The target is a bacterial nucleotidyl transferase of the AbiEii/AbiGii toxin family. The site of interest spans helices and neighbouring loops, mixing hydrophobic and acidic side chains.

Target sequence: MKHKFSFDIRHIIVPSLIMQHKDIIILYKEIIKSLKGEWLLVGGALLHVLEISDRITLDIDLVPLEEITNKDQLQIMEIAEKNNFPPETINFAAEYFVKKQKNWRKELVILFENKNLKLYRPSKKLFRQLKEQRGTETDLIDIEMFEEKLRTDRV

Starting minibinder, 87 residues: MEEERKKIKEDFKKAIRRFAKKYGLDEKESEELAEKLFDALVDVKDEGEELEKAYEEFIEEEGIPDPEFFKYYFFMVLVYIHLLRRR

Folding the sequences together gives this model.
């Protein structure tokens, strides 16, 4: 009996940066302050903005209604970087999936508007369509919470 | 400098793995393609038409099967090349 082995936890790689609810709201406020044009907010960040869920969310999914330019990507990257998040935190890949949904343009609801920006959210129908593509237990819970929020806010 | 390029390239590959995982794509294949694209574009000085032409040539040369989706890799490459060039 000559040797002891010890585990040194300091060599474990630290996980990726996780956004808390307050971080998502900060980024959202920067987005509505500086973004121009017509955009759609989807995904977990939308649930945070609507105060439906505080589940862990790693990114913000924005969908441009018009074609995105390289300049648009870089401007959005700077919002994330300014707030000490990875430059790809706000991203556009959800566009690929959203724009394949039947009648997606007819299923947009205004979430926020000022003189420079129209920011949409999906309607109840479009939100369900997007979540049902994957259809996990978490996705079904998200549908229920979203639809209940819309029902109670009808006043 | 070479050490800074290496660090940014490593951060880029980490971002690609997160992206691939999010969309259910093969992480190793995604990382390999994205790294090839990064290497093909990193020394193209003009961020406008010359860079887009080089990207289009990459798509054709590599036989990318879904260019419509692959453009999101291109956007990520642009972001990380931009970070490199700010120095």
């Amino acid at each position: 009996m000559k040797h002891k082995f010890s585990f040194d936890i300091r060599h474990i790689i630290v996980p990726s940066l996780i956004m808390q609810h307050k971080d998502i709201i900060i980024l959202y406020k920067e987005i509505i302050k500086s973004l121009k044009g017509e955009w759609l907010l989807v995904g977990g960040a939308l649930l945070h903005v609507l105060e439906i869920s505080d589940r862990i969310t790693l990114d913000i999914d924005l969908v441009p209604l018009e074609e995105i330019t390289n300049k648009d990507q870089l401007q959005i990257m700077e919002i994330a970087e300014k707030n000490n998040f990875p430059p790809e935190t706000i991203n556009f890949a959800a566009e690929y999936f959203v724009k394949k949904q039947k009648n997606w343009r007819k299923e947009l609801v205004i979430l926020f508007e000022n003189k420079n920006l129209k920011l949409y959210r999906p309607s109840k129908k479009l939100f369900r369509q997007l979540k049902e593509q994957r259809g996990t237990e978490t996705d079904l819970i998200d549908i229920e919470m979203f639809e209940e929020k819309l029902r109670t806010d009808r006043v | 400098m070479e050490e800074e390029r290496k660090k940014i390239k490593e951060d880029f590959k980490k971002a690609i793995r997160r992206f691939a995982k999010k969309y259910g794509l093969d992480e190793k294949e995604s990382e390999e393609l994205a790294e090839k694209l990064f290497d093909a574009l990193v020394d193209v000085k003009d961020e406008g038409e010359e860079l887009e032409k080089a990207y289009e040539e990459f798509i054709e040369e590599e036989g990318i099967p879904d260019p419509e989706f692959f453009k999101y890799y291109f956007f990520m490459v642009l972001v990380y090349i931009h970070l490199l060039r700010r120095r």

All structures here were modelled, so every effect on binding is a prediction, not a measurement.

Initially, binder helix 4 lay across the target from Ile68 to Lys100, while helix 1 reached target Asp59, Asp61, Glu88, Ala93 and Phe97. Each design was made from the best one so far, the current lead. Below, residues belong to the binder unless marked as the target's.

## Design 1: Arg86

Mutating Arg86 to Glu seemingly lowered predicted affinity compared with the starting design. This helix 4 arginine had formed a salt bridge with target Glu81, whereas glutamate found no lasting partner. Replacing an attraction with like charges probably explains the loss.

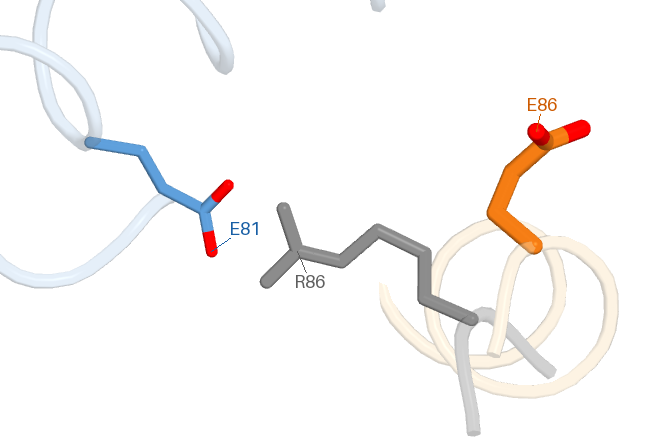
Arg86 to Glu beside target Glu81, with the old side chain gray, the new one orange and the target blue. Each close-up shows one of several predicted models, with close polar atoms joined by dashes; the discussion ignores those that don't recur across predictions.

## Design 2: Ala15, Tyr23, Phe69, Leu78

For Ala15 to Gly, Tyr23 to Phe, Phe69 to Leu and Leu78 to Val together, predicted binding was lower. In helix 1, Gly15 only grazed target Glu88, where alanine had packed, and Lys22 stopped packing against target Asp59. In helix 4, Leu69 lost target Phe97. Added packing from Phe23 to target Tyr96 and from Val78 to target Asn70 apparently did not compensate.

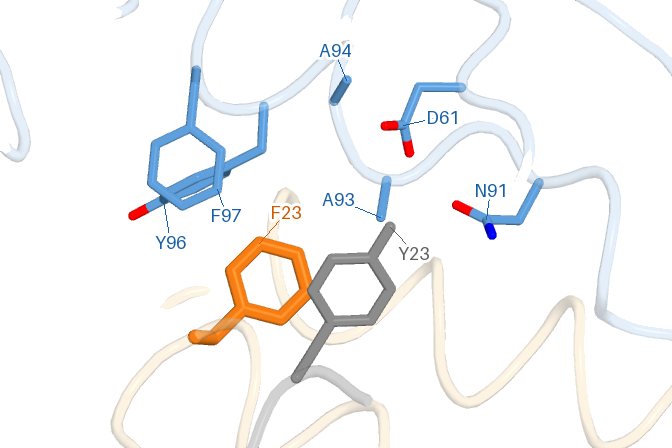
Tyr23 to Phe among target Asp61, Ala93, Tyr96 and Phe97.

## Design 3: Tyr80

The predicted change in binding for Tyr80 to Leu was a large decrease. From helix 4, tyrosine had rested against target Pro87 and Glu88 and hydrogen bonded to the latter. Leucine, shorter and lacking a hydroxyl, held neither residue, and the binder shifted, suggesting that the tyrosine was an anchor.

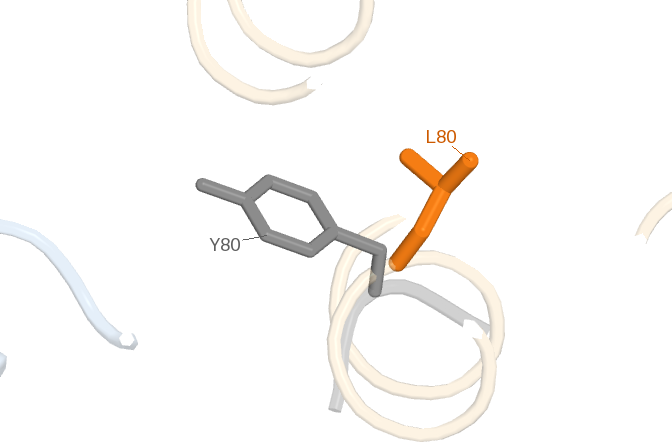
Tyr80 to Leu, with the old binder overlaid on the new pose.

## Design 4: Glu47, Phe69, Val79, His82

The variant with Glu47 to Asn, Phe69 to Val, Val79 to Ala and His82 to Gln had far lower predicted affinity than the current lead. Along helix 4, Val69 lost target Phe97, Ala79 lost target Gln73 and Pro87, and Gln82 kept the histidine's partners. Loop residue Asn47 gained a backbone hydrogen bond to target Asn70. As in design 2, removing the ring at position 69 may have hurt, but neither design isolated it.

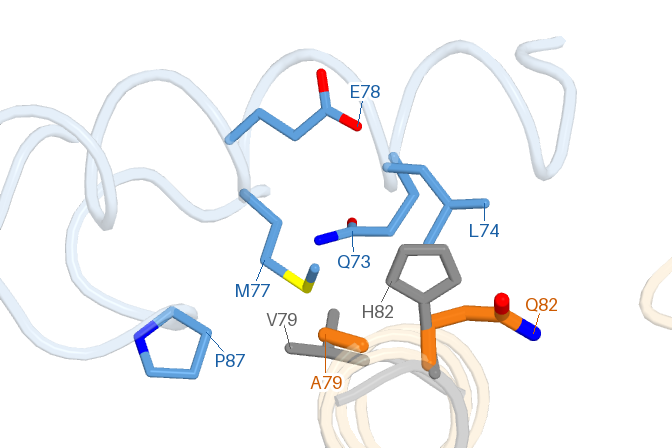
Val79 to Ala and His82 to Gln near target Gln73, Leu74, Met77 and Pro87.

## Design 5: Tyr23

For Tyr23 to Leu, modelled binding was weaker. Tyrosine had spanned target Ala93 and Phe97, but leucine reached only the latter. Phe69 also lost target Phe97, and Phe75 lost target Ile68. A broad ring probably filled this patch better than a branched chain.

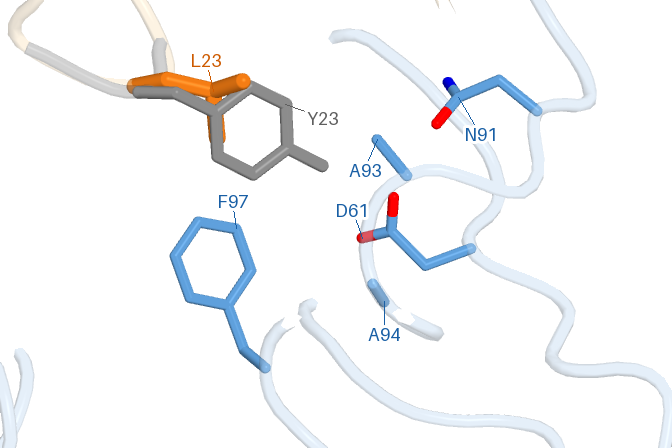
Tyr23 to Leu near target Asp61, Ala93 and Phe97.

## Design 6: Phe75

The computed effect of Phe75 to Met was an increase in binding. In helix 4, phenylalanine had packed against target Ile68 and Gln73. Methionine gave up the first, kept the second and added a backbone hydrogen bond to it, and also reached target Phe92. Its flexible chain plausibly fitted better than a rigid ring. This became the current lead.

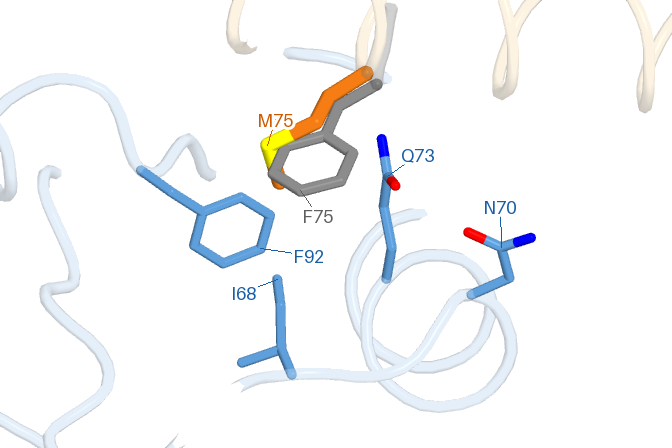
Phe75 to Met among target Ile68, Asn70, Gln73 and Phe92.

## Design 7: Ala15

The Ala15 to Val variant's predicted affinity was far below that of the current lead. Both residues touched target Glu88, so the contacts do not explain the drop. Valine's branching may have crowded the site or destabilized helix 1.

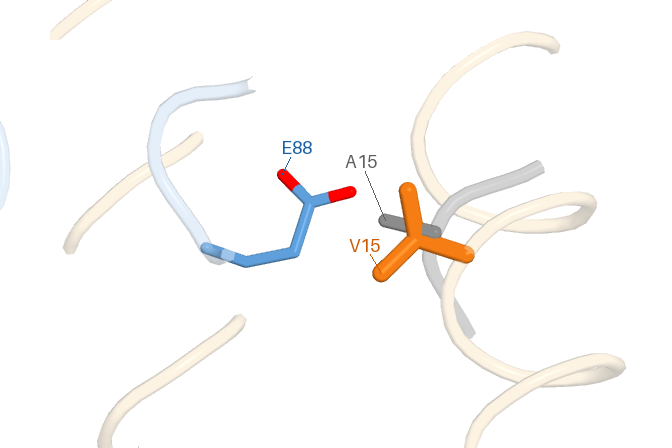
Ala15 to Val beside target Glu88.

## Design 8: Ala15, Tyr23, Glu47, Asp66

For Ala15 to Val, Tyr23 to Ile, Glu47 to Ala and Asp66 to Arg, predicted binding was much lower. The binder could not be placed reliably, leaving its new contacts unknown. Val15 had already been damaging alone, and replacing loop residue Asp66 put a hydrogen bond to target Tyr96 at risk.

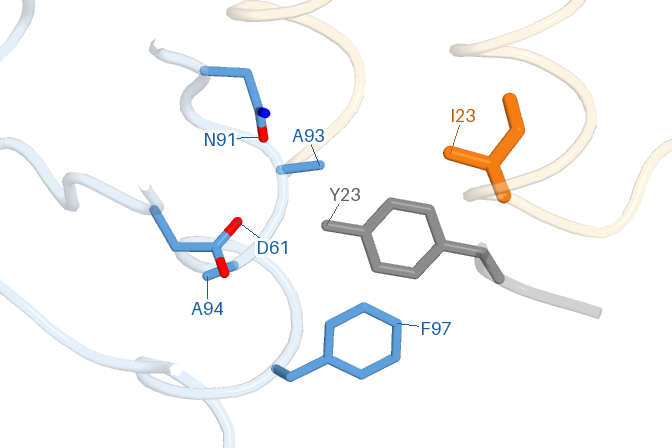
Tyr23 to Ile, overlaid on the earlier pose, near target Ala93 and Phe97.

## Design 9: Leu33

Essentially no change in binding was predicted for Leu33 to Lys. Neither side chain at this helix 2 position engaged the target. Tyr72 gained packing against target Glu95, but the current lead stayed.

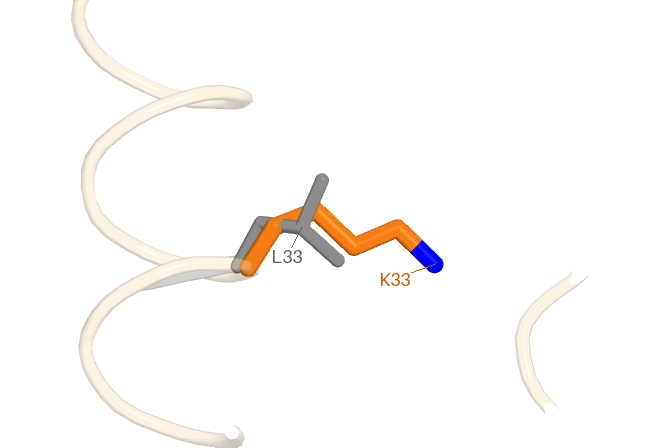
Leu33 to Lys, with no target residue close enough to draw.

## Design 10: Lys14, Ser30, Val79, Arg87

Combining Lys14 to Leu, Ser30 to Thr, Val79 to Ala and Arg87 to Gln gave higher predicted affinity than the current lead. Ala79 released target Gln73 but kept target Met77 and Pro87, while neighbouring Leu78 settled against target Asn70 and Leu74. Leu14 brushed target Pro15, and Thr30 and Gln87 had no stable partners. Phe19 and Lys22 lost packing against target Ala93 and Asp59, respectively.

Alanine may have let helix 4 sit closer, but it also appeared in the much poorer design 4 and cannot take the credit alone. All four mutations joined Met75 in the current lead.

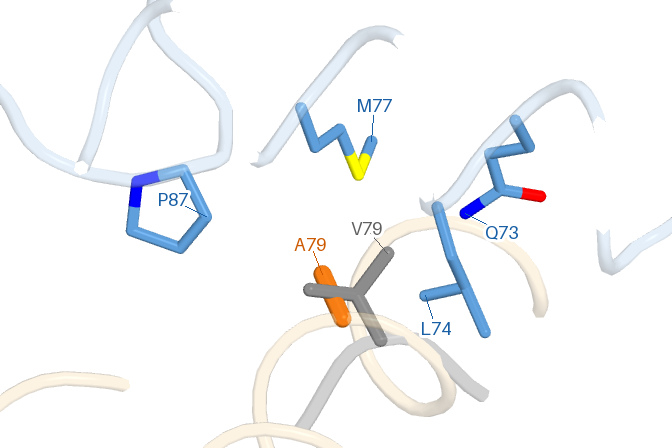
Val79 to Ala near target Gln73, Leu74, Met77 and Pro87.

## Design 11: Phe74

For Phe74 to Lys, predicted binding held steady. Either residue only skimmed target Asn70, suggesting that this helix 4 position was peripheral enough to accept a charge. Leu78 lost target Leu74, and the mutation was not kept.

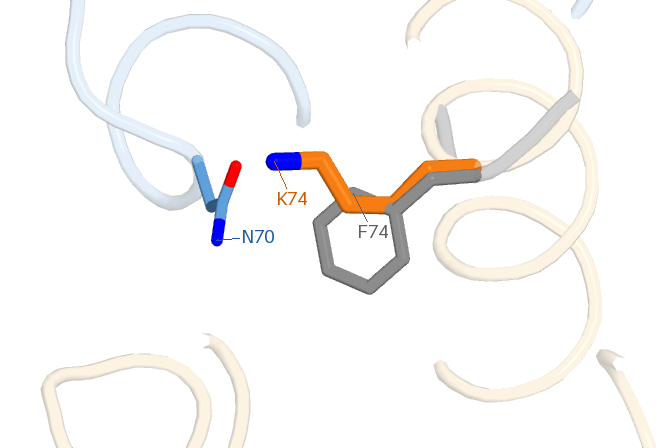
Phe74 to Lys beside target Asn70.

## Design 12: Tyr73

The modelled change in binding for Tyr73 to Val was negligible. Despite lying in helix 4, neither residue held the target. Small gains in packing at Phe19, Met75 and His82 may have balanced the losses at Leu78. The current lead stood.

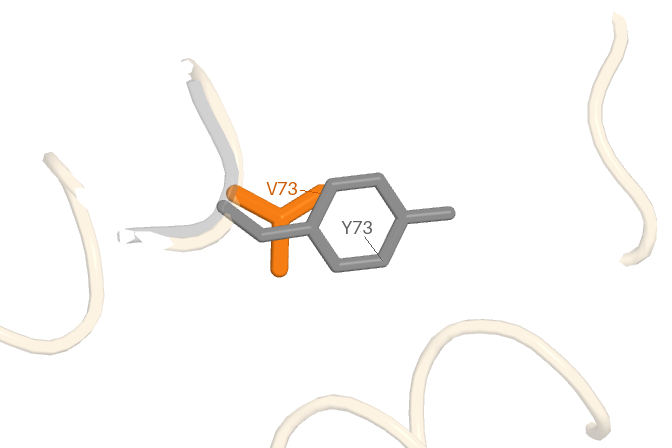
Tyr73 to Val, with no target residue in drawing range.

## Design 13: Glu29, Asp43, Phe58, Leu83

With Glu29 to Lys, Asp43 to Glu, Phe58 to Val and Leu83 to Val, expected affinity fell far below the current lead's. Only position 83, in helix 4, contacted the target, and valine there kept target Pro87 but lost target Glu81. The binder shifted, and Leu78 lost its packing. The other mutations may have acted indirectly, perhaps by loosening the fold around Phe58 in helix 3.

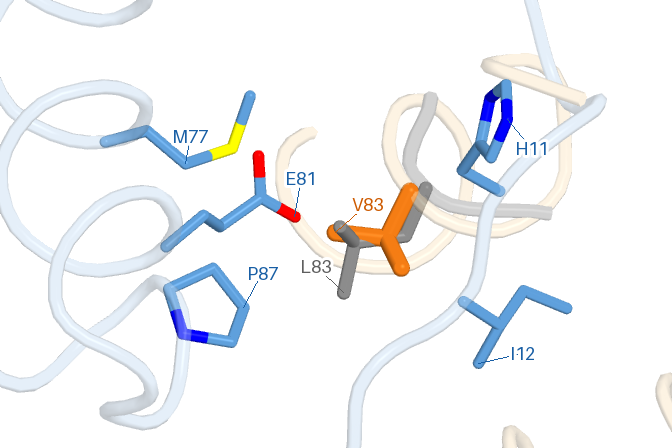
Leu83 to Val near target Met77, Glu81 and Pro87, with the old binder overlaid on the new pose.

## Design 14: Glu32, Ala40, Glu47, Tyr55

For Glu32 to Lys, Ala40 to Val, Glu47 to Asp and Tyr55 to Lys, computed binding was about level. The shorter Asp47 lost faint contact with target Asn70 and Leu74, and the others, in helices 2 and 3, remained off the interface. Met75 traded its hydrogen bond and its contact with target Phe92 for packing against target Asn70 and Leu74. None of the four was carried forward.

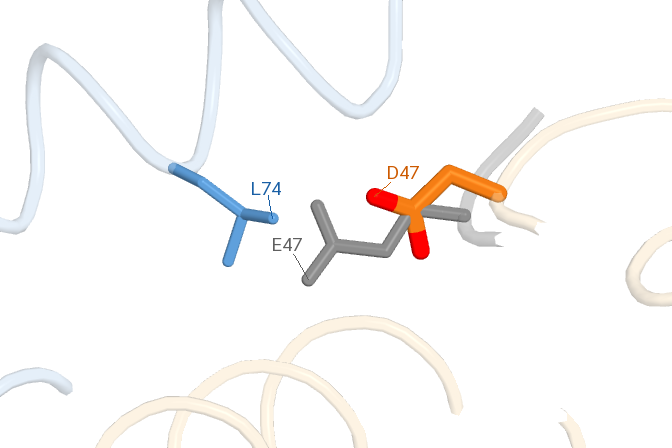
Glu47 to Asp near target Leu74.

## Design 15: Leu83

The predicted effect of Leu83 to Val alone was close to none, and leucine stayed. Valine again kept target Pro87 and lost target Glu81, so the latter packing seemed dispensable. The drop in design 13 therefore probably involved its other mutations, alone or combined with this one.

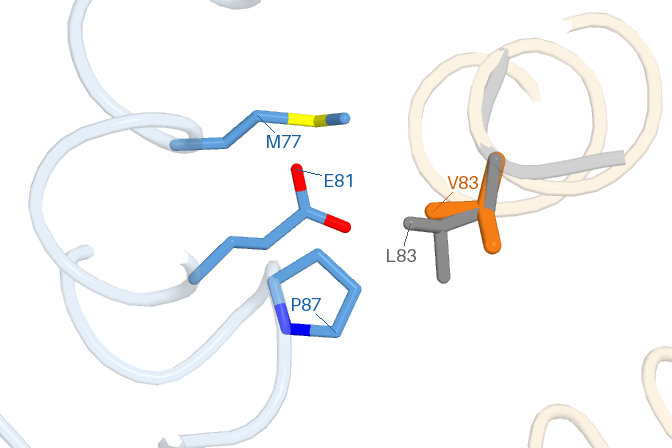
Leu83 to Val beside target Met77, Glu81 and Pro87.

## Design 16: Leu14, Arg18, Tyr23, Asp66

The variant carrying Leu14 to Asn, Arg18 to Asn, Tyr23 to Val and Asp66 to Phe had much weaker predicted affinity than the current lead. No trustworthy binding arrangement emerged. Arg18 had packed against target Leu17 and formed a salt bridge with target Glu88, which neutral asparagine cannot reproduce. Losing the Tyr23 ring and Asp66 carboxylate may have compounded that.

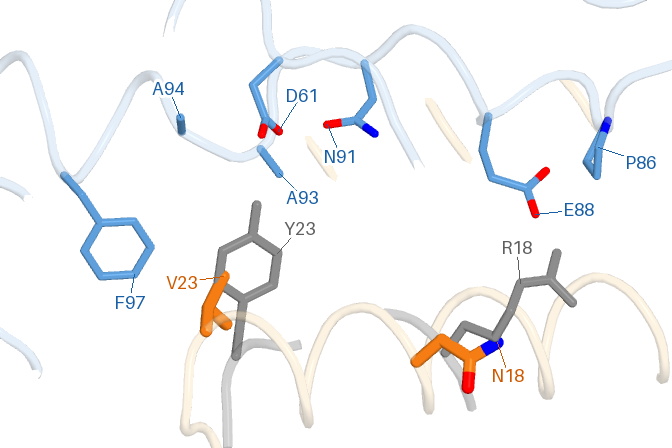
Tyr23 to Val and Arg18 to Asn near target Glu88, Ala93 and Phe97.

## Design 17: Ile8, Lys22, Glu47, Lys71

For Ile8 to Leu, Lys22 to Phe, Glu47 to Pro and Lys71 to Arg, predicted binding dropped sharply. The binder's placement was too uncertain to read contacts from. Phenylalanine cannot replace Lys22's salt bridges to target Asp59 and Asp61, whereas Arg71 preserved the charge that had paired with target Glu95. That makes position 22 a reasonable suspect, although proline could also have distorted its loop.

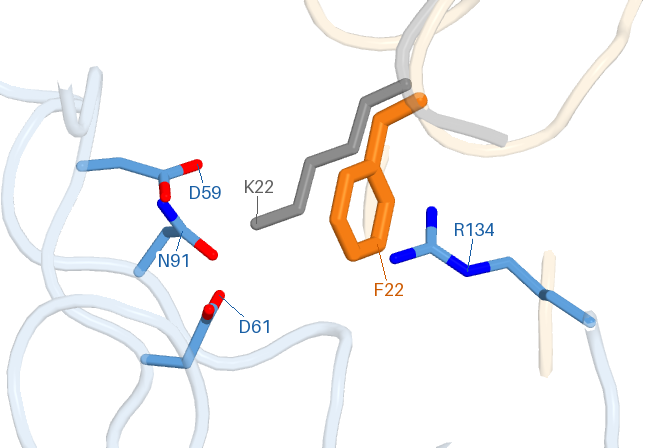
Lys22 to Phe, overlaid on the earlier pose, near target Asp59, Asp61, Asn91 and Arg134.

## Design 18: Lys7

No appreciable binding change was computed for Lys7 to Met. This helix 1 lysine had no regular partner, and methionine only grazed target Phe5, Phe7 and Arg10, probably too lightly to matter. It was not kept.

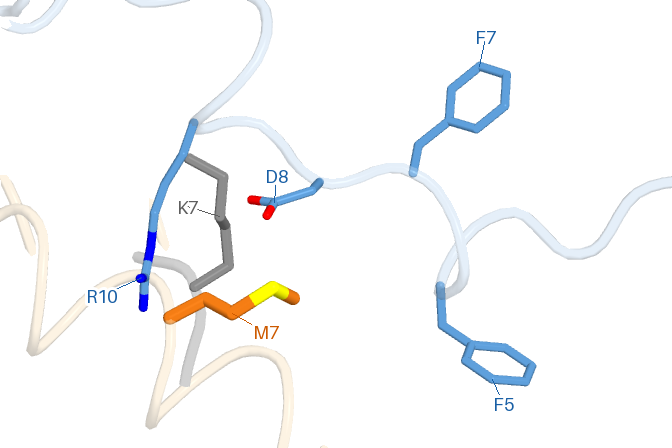
Lys7 to Met near target Phe5, Phe7, Asp8 and Arg10.

## What this target wants

Design 10 was the best overall, with far better predicted binding than the start and a confidently modelled interface. It carried Lys14 to Leu, Ser30 to Thr, Phe75 to Met, Val79 to Ala and Arg87 to Gln.

Final sequence: MEEERKKIKEDFKLAIRRFAKKYGLDEKETEELAEKLFDALVDVKDEGEELEKAYEEFIEEEGIPDPEFFKYYFMMVLAYIHLLRRQ

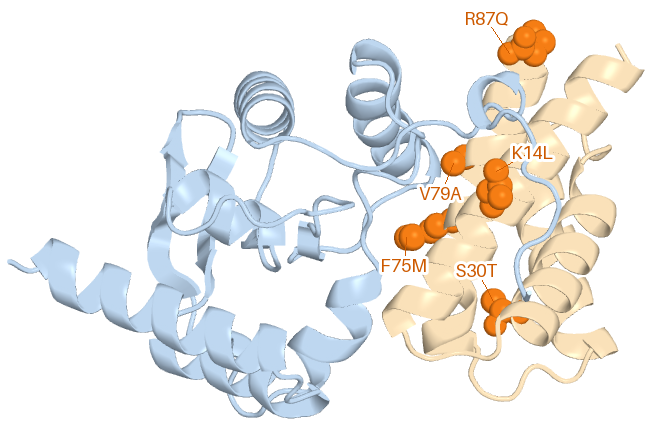
The final complex, with the target pale blue, the binder pale orange and side chains changed from the start as orange spheres.

The predictions favored a largely hydrophobic face on helix 4. Tyr80 supplied both packing and a hydrogen bond at the target's Pro87 and Glu88 loop. Flexible Met75, against target Gln73 and Phe92, was the only mutation shown to help alone, and small Ala79 suited the final combination. Aromatic Tyr23, Phe69 and Tyr72 covered the target patch from Phe92 to Phe97, with Asp66 hydrogen bonding to target Tyr96.

Around that face, the favored designs kept positive charges opposite the target's acids: Arg18 at target Glu88, Lys22 at target Asp59 and Asp61, Lys71 at target Glu95 and Arg86 at target Glu81. Only the last was tested alone.

Positions 7, 33, 73, 74 and 83 tolerated the single substitutions tried, without gain. The predictions argued against valine in place of the small Ala15, leucine in place of Tyr23 or Tyr80, and a negative charge at position 86.